# Design review: a minibinder against a bacterial acyltransferase

The target is an acyltransferase from the Bacteroidota/Chlorobiota group, possibly a single domain of the full protein. Its site is a patch of short strands and connecting loops, where hydrophobic side chains sit among glycines and polar groups.

Target sequence: MDEGVFISQHCTVSGTVHIGRNTLIGGFVTIIDGNHVFSDSASPVKTQGGVQKPIDIGEDVWIGTNSVILQGVRIGDHAVVAANATVTKDVPDWAVVAGTPARVIRDRREEA

Starting binder, 73 residues: MRKFSKKELREIARRAAEEVARRAERGEVIPSSEEEFEAEFERAAPIMARMLVTEEEVKDFLMSLAISERLNQ

Co-folded model of the target and the binder:
């Protein structure tokens, strides 16, 4: 109900992104939705007969500084994206991902 | 990974600000004003305190709030 979302003012968000409550997004994060703004910029997709590949970020997610979230990615609830990560694929709920490309390095529930 | 209290977050923030100040002296960044940083810190801290993260992740995050602009490099 209450959003409780923090997004640093220095993030770059292109297009449509859904972000769940209690999610923190650090500075200098780039989130690129699936409308290919750079390669087809005559008009936003406008969704002419198709669903864009929006980025869906769940609740209680931490997205570290300098990370890049590619188009069409779903980041599950309670996930952590480490700083300087490039997320190219969906992130499972509770996963901690790191690296370029990001891979799961642990389950957040295993950290007491 | 662990949770950090608000008091711990403020201590880490102080160290983050010192590092940002050093970078600013080298011309690498323009730091956020104290007022701007405090406003963002107060919004972020309650949420941040609930999360299991490393101290390094917290410091990086707080440094990103303390930087207004990166000066290209």
């Amino acid at each position: 109900m209450d959003e409780g979302v923090f997004i640093s003012q220095h993030c770059t968000v292109s297009g449509t992104v859904h972000i769940g409550r209690n999610t923190l997004i650090g500075g200098f994060v780039t989130i690129i939705d699936g409308n290919h703004v750079f390669s087809d910029s005559a008009s936003p997709v406008k969704t002419q007969g198709g669903v864009q590949k929006p980025i869906d970020i769940g609740e209680d997610v931490w997205i570290g500084t300098n990370s890049v979230i590619l188009q069409g990615v779903r980041i599950g609830d309670h996930a952590v994206v480490a700083a300087n990560a490039t997320v190219t694929k969906d992130v499972p709920d509770w996963a901690v991902v790191a690296g370029t490309p990001a891979r799961v390095i642990r389950d957040r529930r295993e950290e007491a | 990974m662990r949770k950090f209290s608000k008091k711990e977050l403020r201590e880490i923030a102080r160290r983050a600000a010192e590092e940002v100040a050093r970078r600013a002296e080298r011309g690498e960044v323009i730091p956020s004003s104290e007022e701007e940083f405090e406003a963002e810190f107060e919004r972020a801290a309650p949420i941040m305190a609930r999360m299991l993260v490393t101290e390094e992740e917290v410091k990086d995050f707080l440094m990103s709030l303390a930087i207004s602009e990166r000066l290209n490099q």

At the start, the binder's second and third helices lay against the target's Phe6, Leu24 and Trp62, while its tail reached the target's His10, Phe28 and Asn66. All structures and outcomes here were predicted by computer, and none was confirmed by experiment. Each design was made from, and compared with, the best one so far, called the baseline. Every swap was in the binder.

## 1. L52G + R70P

The binder's loop residue Leu52 grazed the target's Arg108. Arg70, in the tail strand, lay against the target's Phe28 and hydrogen-bonded to its Asn66. What the pair did, in the prediction, was sharply reduce binding. No reliable pose emerged. Proline cannot supply arginine's hydrogen bonds and tends to disrupt strands, while glycine loosens loops, so either could have been responsible.

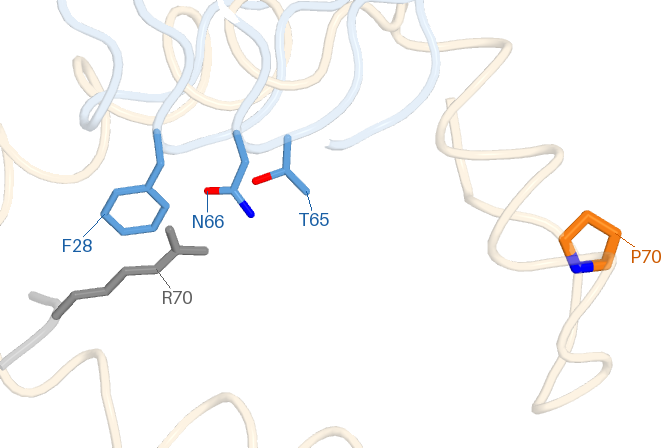
R70P, laid onto the earlier pose, near the target's Phe28, Thr65 and Asn66, with the old side chain gray, the new one orange and target residues blue. Throughout, dashed lines are the polar contacts of just the one model drawn; the text follows the consensus of the predictions, so the two can differ.

## 2. M48D + I67V

Met48, in the second helix, rested on the target's Leu24 and Trp62. Ile67, in a loop, touched the target's Phe28 and made a backbone hydrogen bond to its His10. This variant was predicted to bind far less avidly than the baseline, and its placement was uncertain. Burying a carboxylate against hydrophobic residues seemed the likelier cause, although the shorter valine was not tested separately.

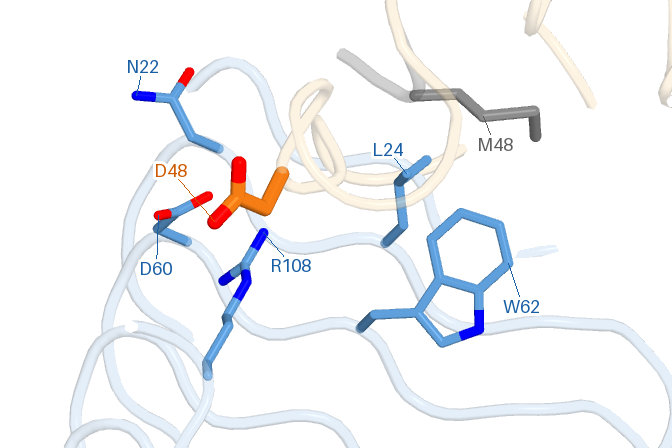
M48D, laid onto the earlier pose, near the target's Leu24 and Trp62.

## 3. S32E + L65M

The loop residue Ser32 had no steady target contact, and Leu65, in the third helix, leaned on the target's Phe6. The bottom line was greatly improved predicted binding, and this became the baseline.

Glu32 only brushed the target's Gln9, and Met65 stayed on Phe6. Elsewhere, the binder's Met1 reached the target's Val80, and its Glu57 gained a hydrogen bond to the target's Trp62 and contact with Ala82. Flexible methionine may have let the helix settle more closely, but neither swap could be credited alone.

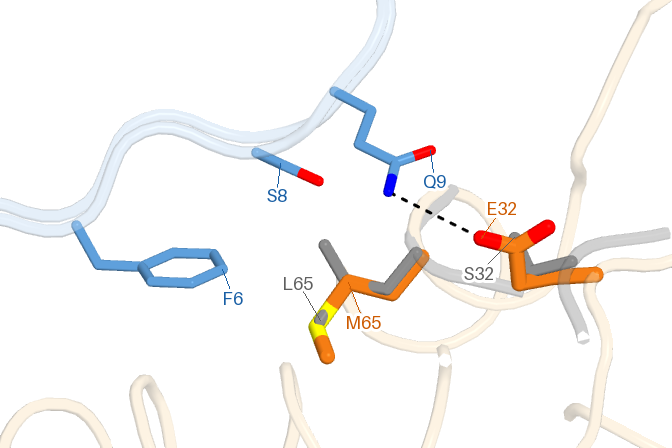
L65M and S32E with the target's Phe6, Ser8 and Gln9.

## 4. E40K + S64G + R70F

Glu40, in the second helix, touched the target's Phe6 and hydrogen-bonded to its Gln9. Ser64, in the third, nestled against the target's Gly27, Phe28 and Thr65, bonding to the Gly27 backbone. Arg70 still held Phe28 and Asn66. For modelled binding, the combination was very harmful, leaving no dependable pose. It reversed one charge and removed two hydrogen-bonding side chains, so the damage may have had several sources.

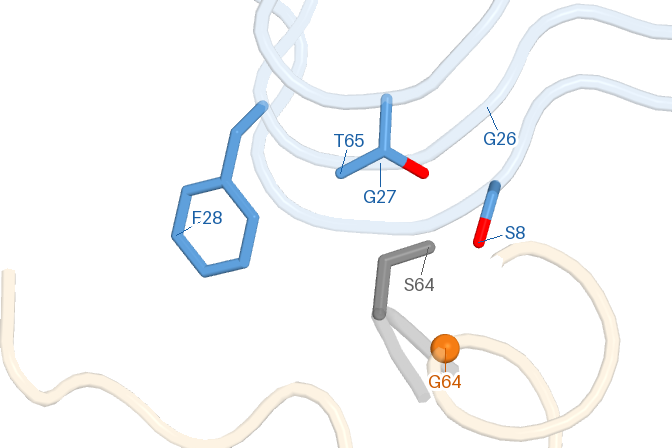
S64G with the target's Gly27, Phe28 and Thr65.

## 5. E40Q

Glu40, beside the target's Phe6 and bonded to its Gln9, became an amide of similar size. The effect was to boost predicted binding, and the swap was carried forward.

Gln40 kept the Phe6 contact, though this model showed no bond from it to Gln9. Instead, the backbones of the binder's Met65 and Ile67 bonded to Gln9. Removing a charge next to an aromatic ring probably made this position cheaper to bury.

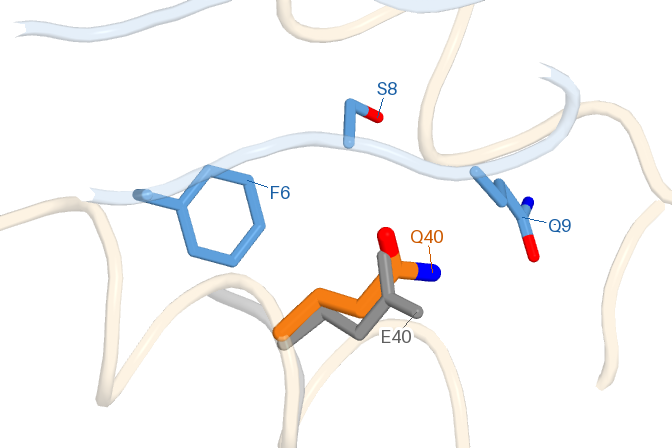
E40Q with the target's Phe6, Ser8 and Gln9.

## 6. I47R

Ile47, in the second helix, sat against the target's Gly4, Val5, Asn22 and Leu24. The variant was expected to bind much less avidly than the baseline. Arg47 hydrogen-bonded to the Gly4 backbone and kept Leu24, but left Val5 and Asn22. The binder's Gln40 and Met65 also came off the target's Phe6, suggesting that, in this setting, the long charged side chain unsettled the surrounding packing.

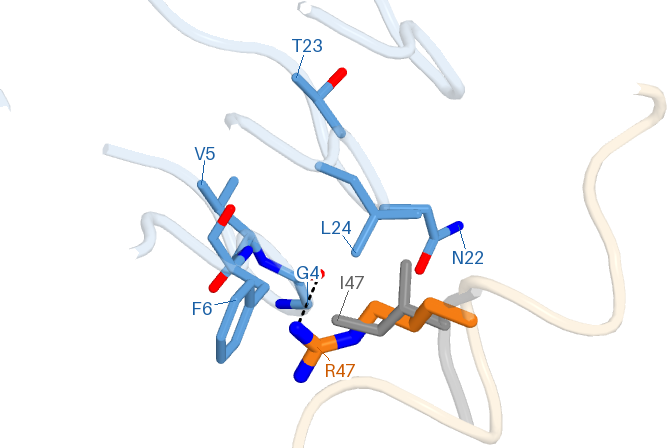
I47R with the target's Gly4, Val5, Asn22 and Leu24.

## 7. I47R + K59F

The same swap at Ile47, on the target's Gly4–Leu24 patch, was joined by one at Lys59, a third-helix residue without steady target contact. The net result was much poorer predicted binding. Arg47 again bonded to the Gly4 backbone, but the binder's Arg50 lost its bond to the target's Asn22. Phe59 found no steady partner, so it apparently offered nothing in compensation.

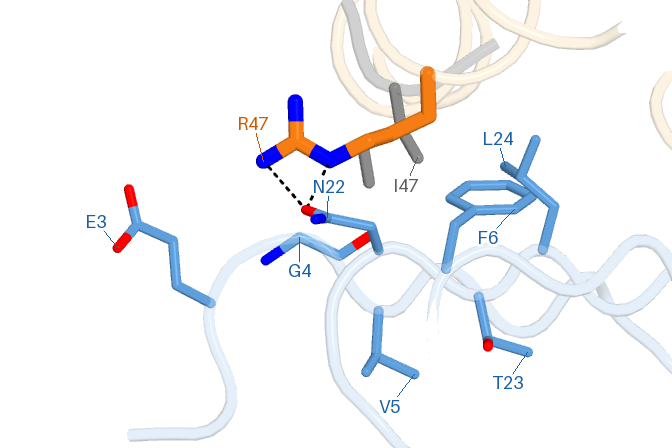
I47R with the target's Gly4, Asn22 and Leu24.

## 8. I47R + D60S

Ile47 was replaced again, this time with the binder's Asp60, whose backbone in the third helix hydrogen-bonded to the target's Thr65. For computed binding, the pair was severely harmful. With no trustworthy pose, the contacts could not show what the serine added to an already costly swap.

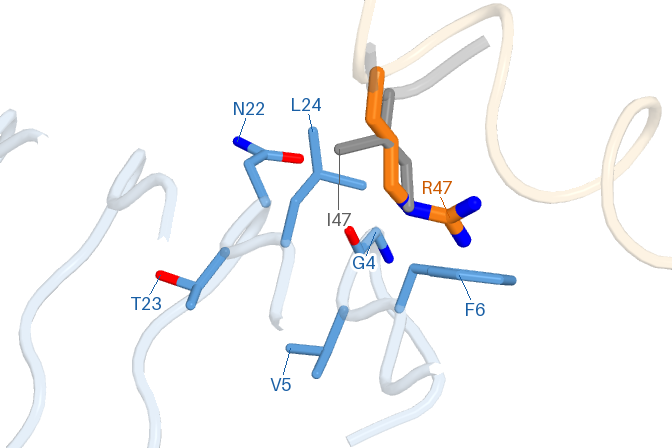
I47R with the target's Gly4, Val5 and Leu24.

## 9. D60S

Here the binder's Asp60, with its backbone bond to the target's Thr65, was changed alone. What this did was cut predicted binding steeply, again without a reliable pose. Serine can make the same backbone bond, so the contacts did not explain the loss.

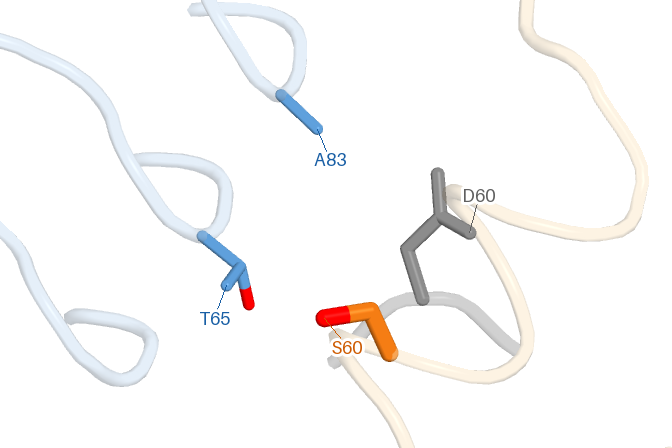
D60S with the target's Thr65 and Ala83.

## 10. E32P

The loop residue Glu32 had only skimmed the target's Gln9. The proline variant was predicted to bind far less avidly than the baseline. Pro32 made no steady contact, the binder's Met65 and Ile67 lost their backbone bonds to Gln9, and its Ser64 stopped resting on the target's Gly27. A stiffened loop may have shifted these neighbouring parts of the interface.

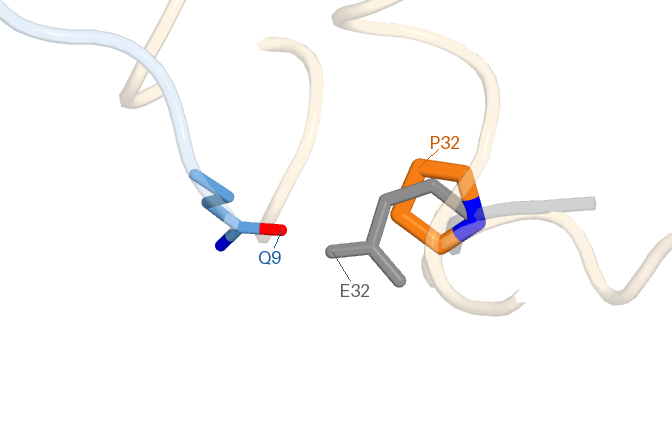
E32P with the target's Gln9.

## 11. P31L + I47R + K59F

Neither Pro31, in the first strand, nor Lys59 steadily touched the target, while Ile47 covered the target's Gly4, Val5, Asn22 and Leu24. The bottom line was far poorer modelled binding. Leu31 and Phe59 stayed clear, and Arg47 traded Val5 for the Gly4 backbone bond. The binder's Gln40 left the target's Phe6, and its Leu52 lost a backbone bond to Arg108. The added swaps evidently failed to offset the arginine.

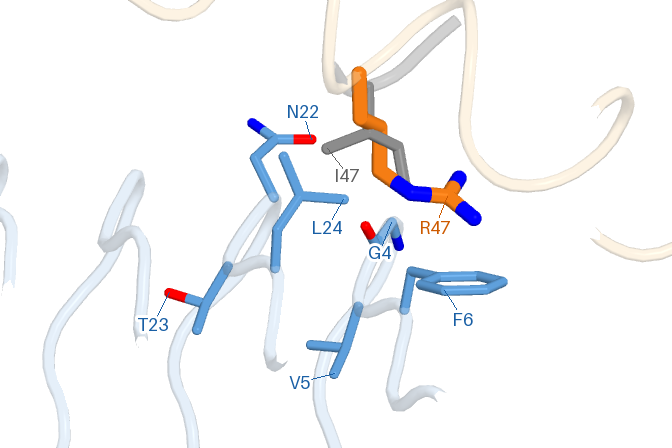
I47R with the target's Gly4, Val5, Asn22 and Leu24.

## 12. L52A + D60S + N72P

The backbones of the binder's Leu52 and Asp60 bonded to the target's Arg108 and Thr65, respectively. Asn72, near the end of the chain, had no steady contact. For predicted binding, the trio was beneficial, and it became the baseline.

Ala52 only grazed Arg108, Ser60 kept the Thr65 bond, and Pro72 stayed free. The binder's Met1 moved from the target's Val80 and Arg108 to its Arg106. Since D60S had fared badly alone, its effect evidently depended on one or both companions, in a way the contacts did not reveal.

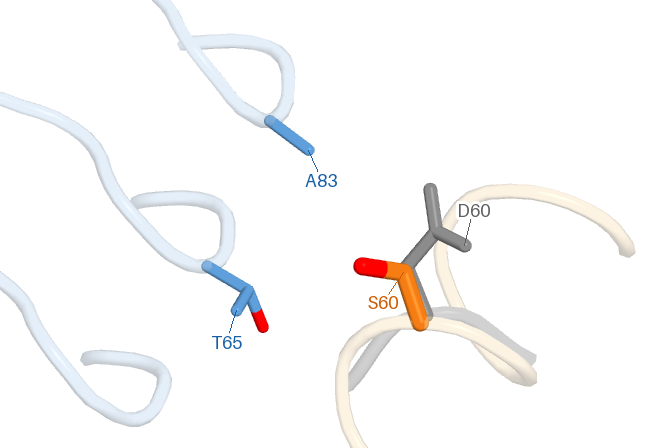
D60S with the target's Thr65 and Ala83.

## 13. S64F

Ser64 fitted against the target's Gly27, Phe28 and Thr65, bonding to the Gly27 backbone and, through its own backbone, to Gln9. What phenylalanine did was reduce predicted binding. It touched Phe28 and Thr65 but made neither bond, and the backbone bonds from the binder's Ser60 to Thr65 and Ile67 to His10 also went. The ring probably propped apart surfaces that serine had let meet.

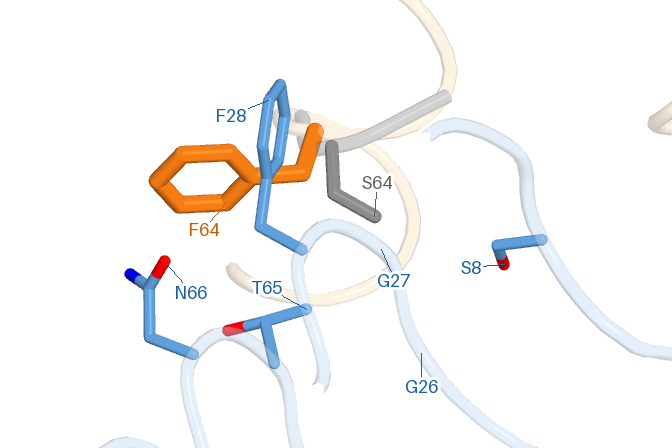
S64F with the target's Gly27, Phe28 and Thr65.

## 14. A21K + E34P + I47R

Ala21, in the first helix, and Glu34, in the second, had no steady target contact, and Ile47 occupied its usual patch by the target's Leu24. This variant was expected to bind about as well as the baseline, which was retained.

Lys21 and Pro34 stayed off the target. Arg47 bonded to the target's Gly4 backbone and now also reached Phe6, while the binder's Gln40 lost Phe6 and its Met51 lost Leu24 and Val61. Arginine was thus tolerable here, perhaps because of the companion swaps or the newer baseline.

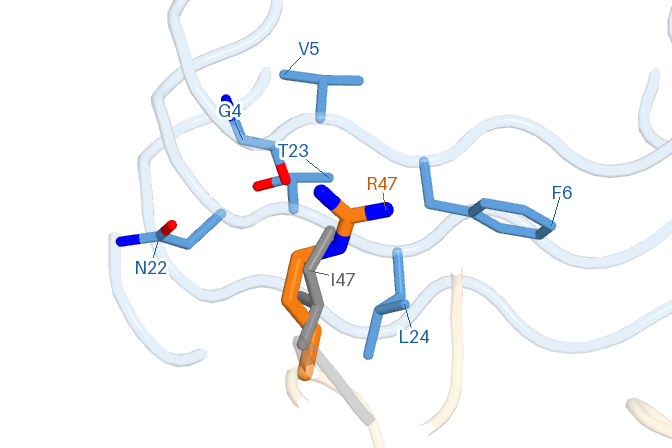
I47R with the target's Gly4, Phe6, Asn22 and Leu24.

## 15. Q40N + V58M

Gln40 touched the target's Phe6 and, in this baseline, hydrogen-bonded to its Gln9. Val58, in the third helix, just reached the target's Trp62. The net result was much poorer computed binding.

Asn40 kept Phe6 but lost the Gln9 bond, probably being too short. Met58 settled on Trp62 while the binder's Met48 left it, hinting at competition for the ring. The binder's Ser64 gained a bond to Thr65, but its Ile67 lost the one to His10.

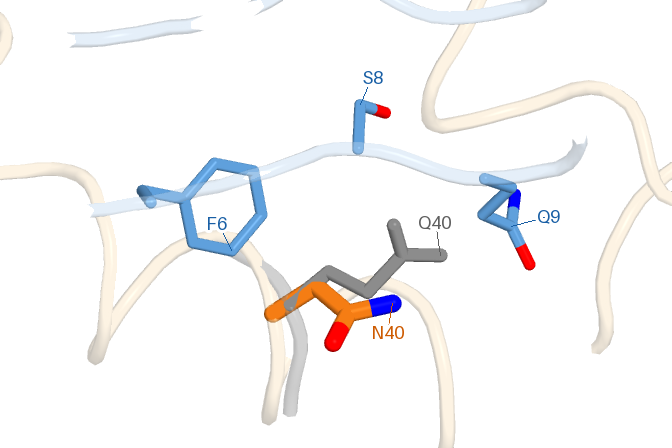
Q40N with the target's Phe6, Ser8 and Gln9.

## 16. A44F + V58Y + R70T

Ala44, in the second helix, sat on the target's Phe6, Val58 skimmed Trp62, and Arg70 held Phe28 and Asn66. For modelled binding, these swaps were very harmful.

Phe44 spread over the target's Gly4, Val5, Phe6 and Leu24, and Tyr58 lay on Trp62. Thr70 kept Phe28 but lost the Asn66 bond. The binder's Ile47, Ser64 and Ile67 each gave up some packing, so the new rings may have displaced a closer fit.

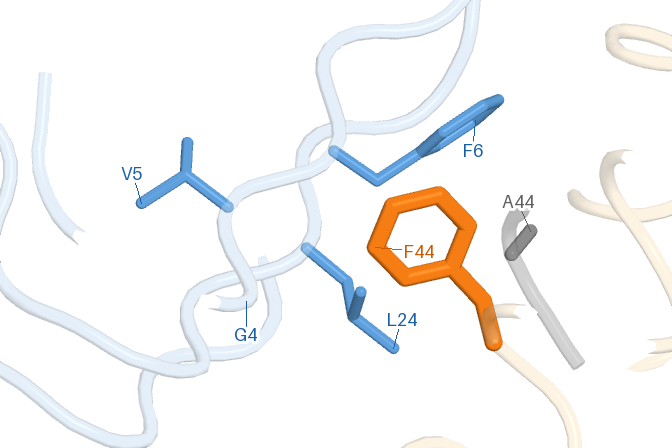
A44F with the target's Gly4, Val5, Phe6 and Leu24.

## 17. M48Y + S64T

Met48 lay on the target's Leu24 and Trp62, and Ser64 was tucked against its Gly27. The effect was a steep drop in predicted binding, with no credible pose. Tyrosine is bulkier and stiffer than methionine, and threonine adds a branch to serine, so crowding at either position was plausible.

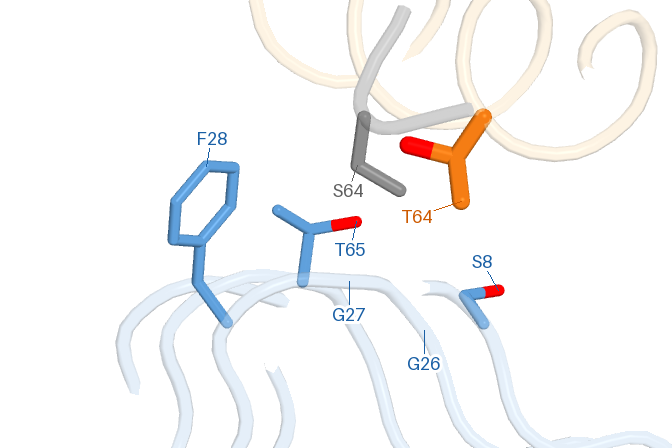
S64T with the target's Gly27, Phe28 and Thr65.

## 18. I67E + S68T

Ile67 touched the target's Phe28 and made backbone bonds to its Gln9 and His10. Ser68, in the tail strand, also bonded to His10 through its backbone. The variant was predicted to bind far less avidly than the baseline. Both new residues kept their His10 bonds, but Glu67 lost Phe28 and Gln9. A charge was probably a poor partner for the ring, though threonine's share was unknown.

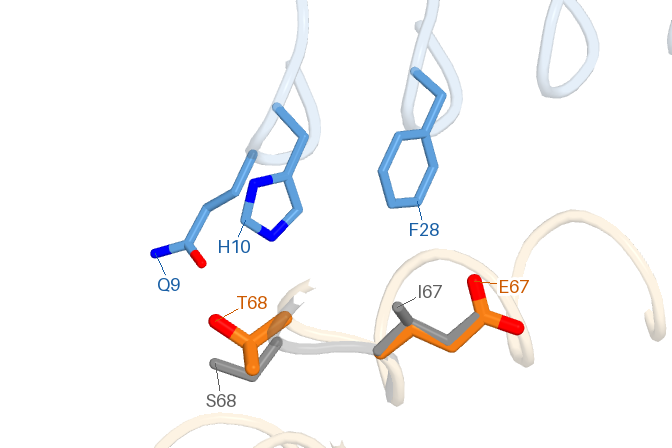
I67E and S68T with the target's Gln9, His10 and Phe28.

## 19. Q40N + R43K + E57A

Gln40 and Arg43, in the second helix, touched the target's Phe6, with Gln40 also bonded to Gln9. Glu57, in the third, lay against the target's Trp62, Ala82 and Ala83 and hydrogen-bonded to Trp62 and the Ala83 backbone. The bottom line was poorer predicted binding.

Asn40 and Lys43 stayed on Phe6, but the Gln9 bond went, and Ala57 merely touched Trp62. A new bond from the binder's Ser64 to Thr65 apparently did not repay those polar losses.

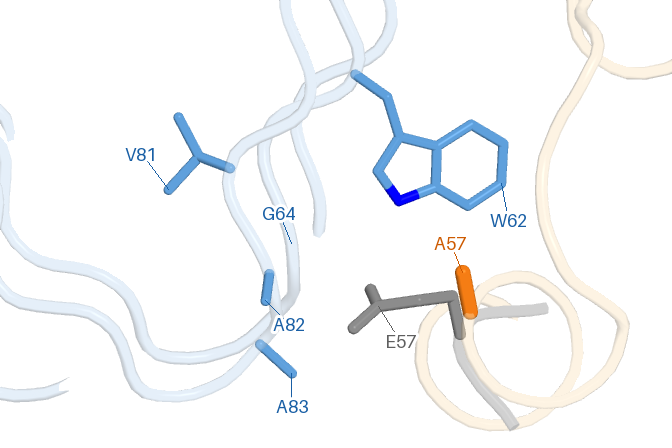
E57A with the target's Trp62, Ala82 and Ala83.

## What the target wants

Design 12 was the best overall, carrying S32E + E40Q + L52A + D60S + L65M + N72P. It had a confidently modelled interface and far better predicted binding than the start.

Final binder: MRKFSKKELREIARRAAEEVARRAERGEVIPESEEEFEAQFERAAPIMARMAVTEEEVKSFLMSMAISERLPQ

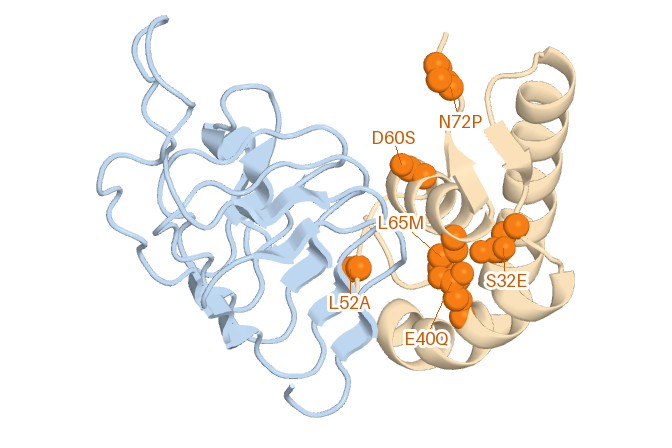
The final complex, with the target pale blue, the binder pale orange and side chains that differ from the start as orange spheres.

The predictions favored a close hydrophobic fit over the target's Phe6, Leu24 and Trp62, supplied by the binder's Ala44, Ile47, Met48, Met51, Phe61 and Met65, with Ile67 covering the target's Phe28. Around that core, they favored neutral Gln40 beside the target's Gln9, small Ser64 against Gly27, Glu57 bonding to Trp62 and Ala83, and Arg70 reaching Asn66. Backbone bonds to the target's Gln9 and His10 held the binder's tail.

Designs fared poorly with acidic residues at binder positions 48 or 67, added bulk at 44, 48, 58 or 64, asparagine at 40, or proline at 32, although most of these were tested only in combination. Arginine at 47 was at best neutral, and serine at 60 succeeded only with companion swaps, so both would need rechecking in any new background.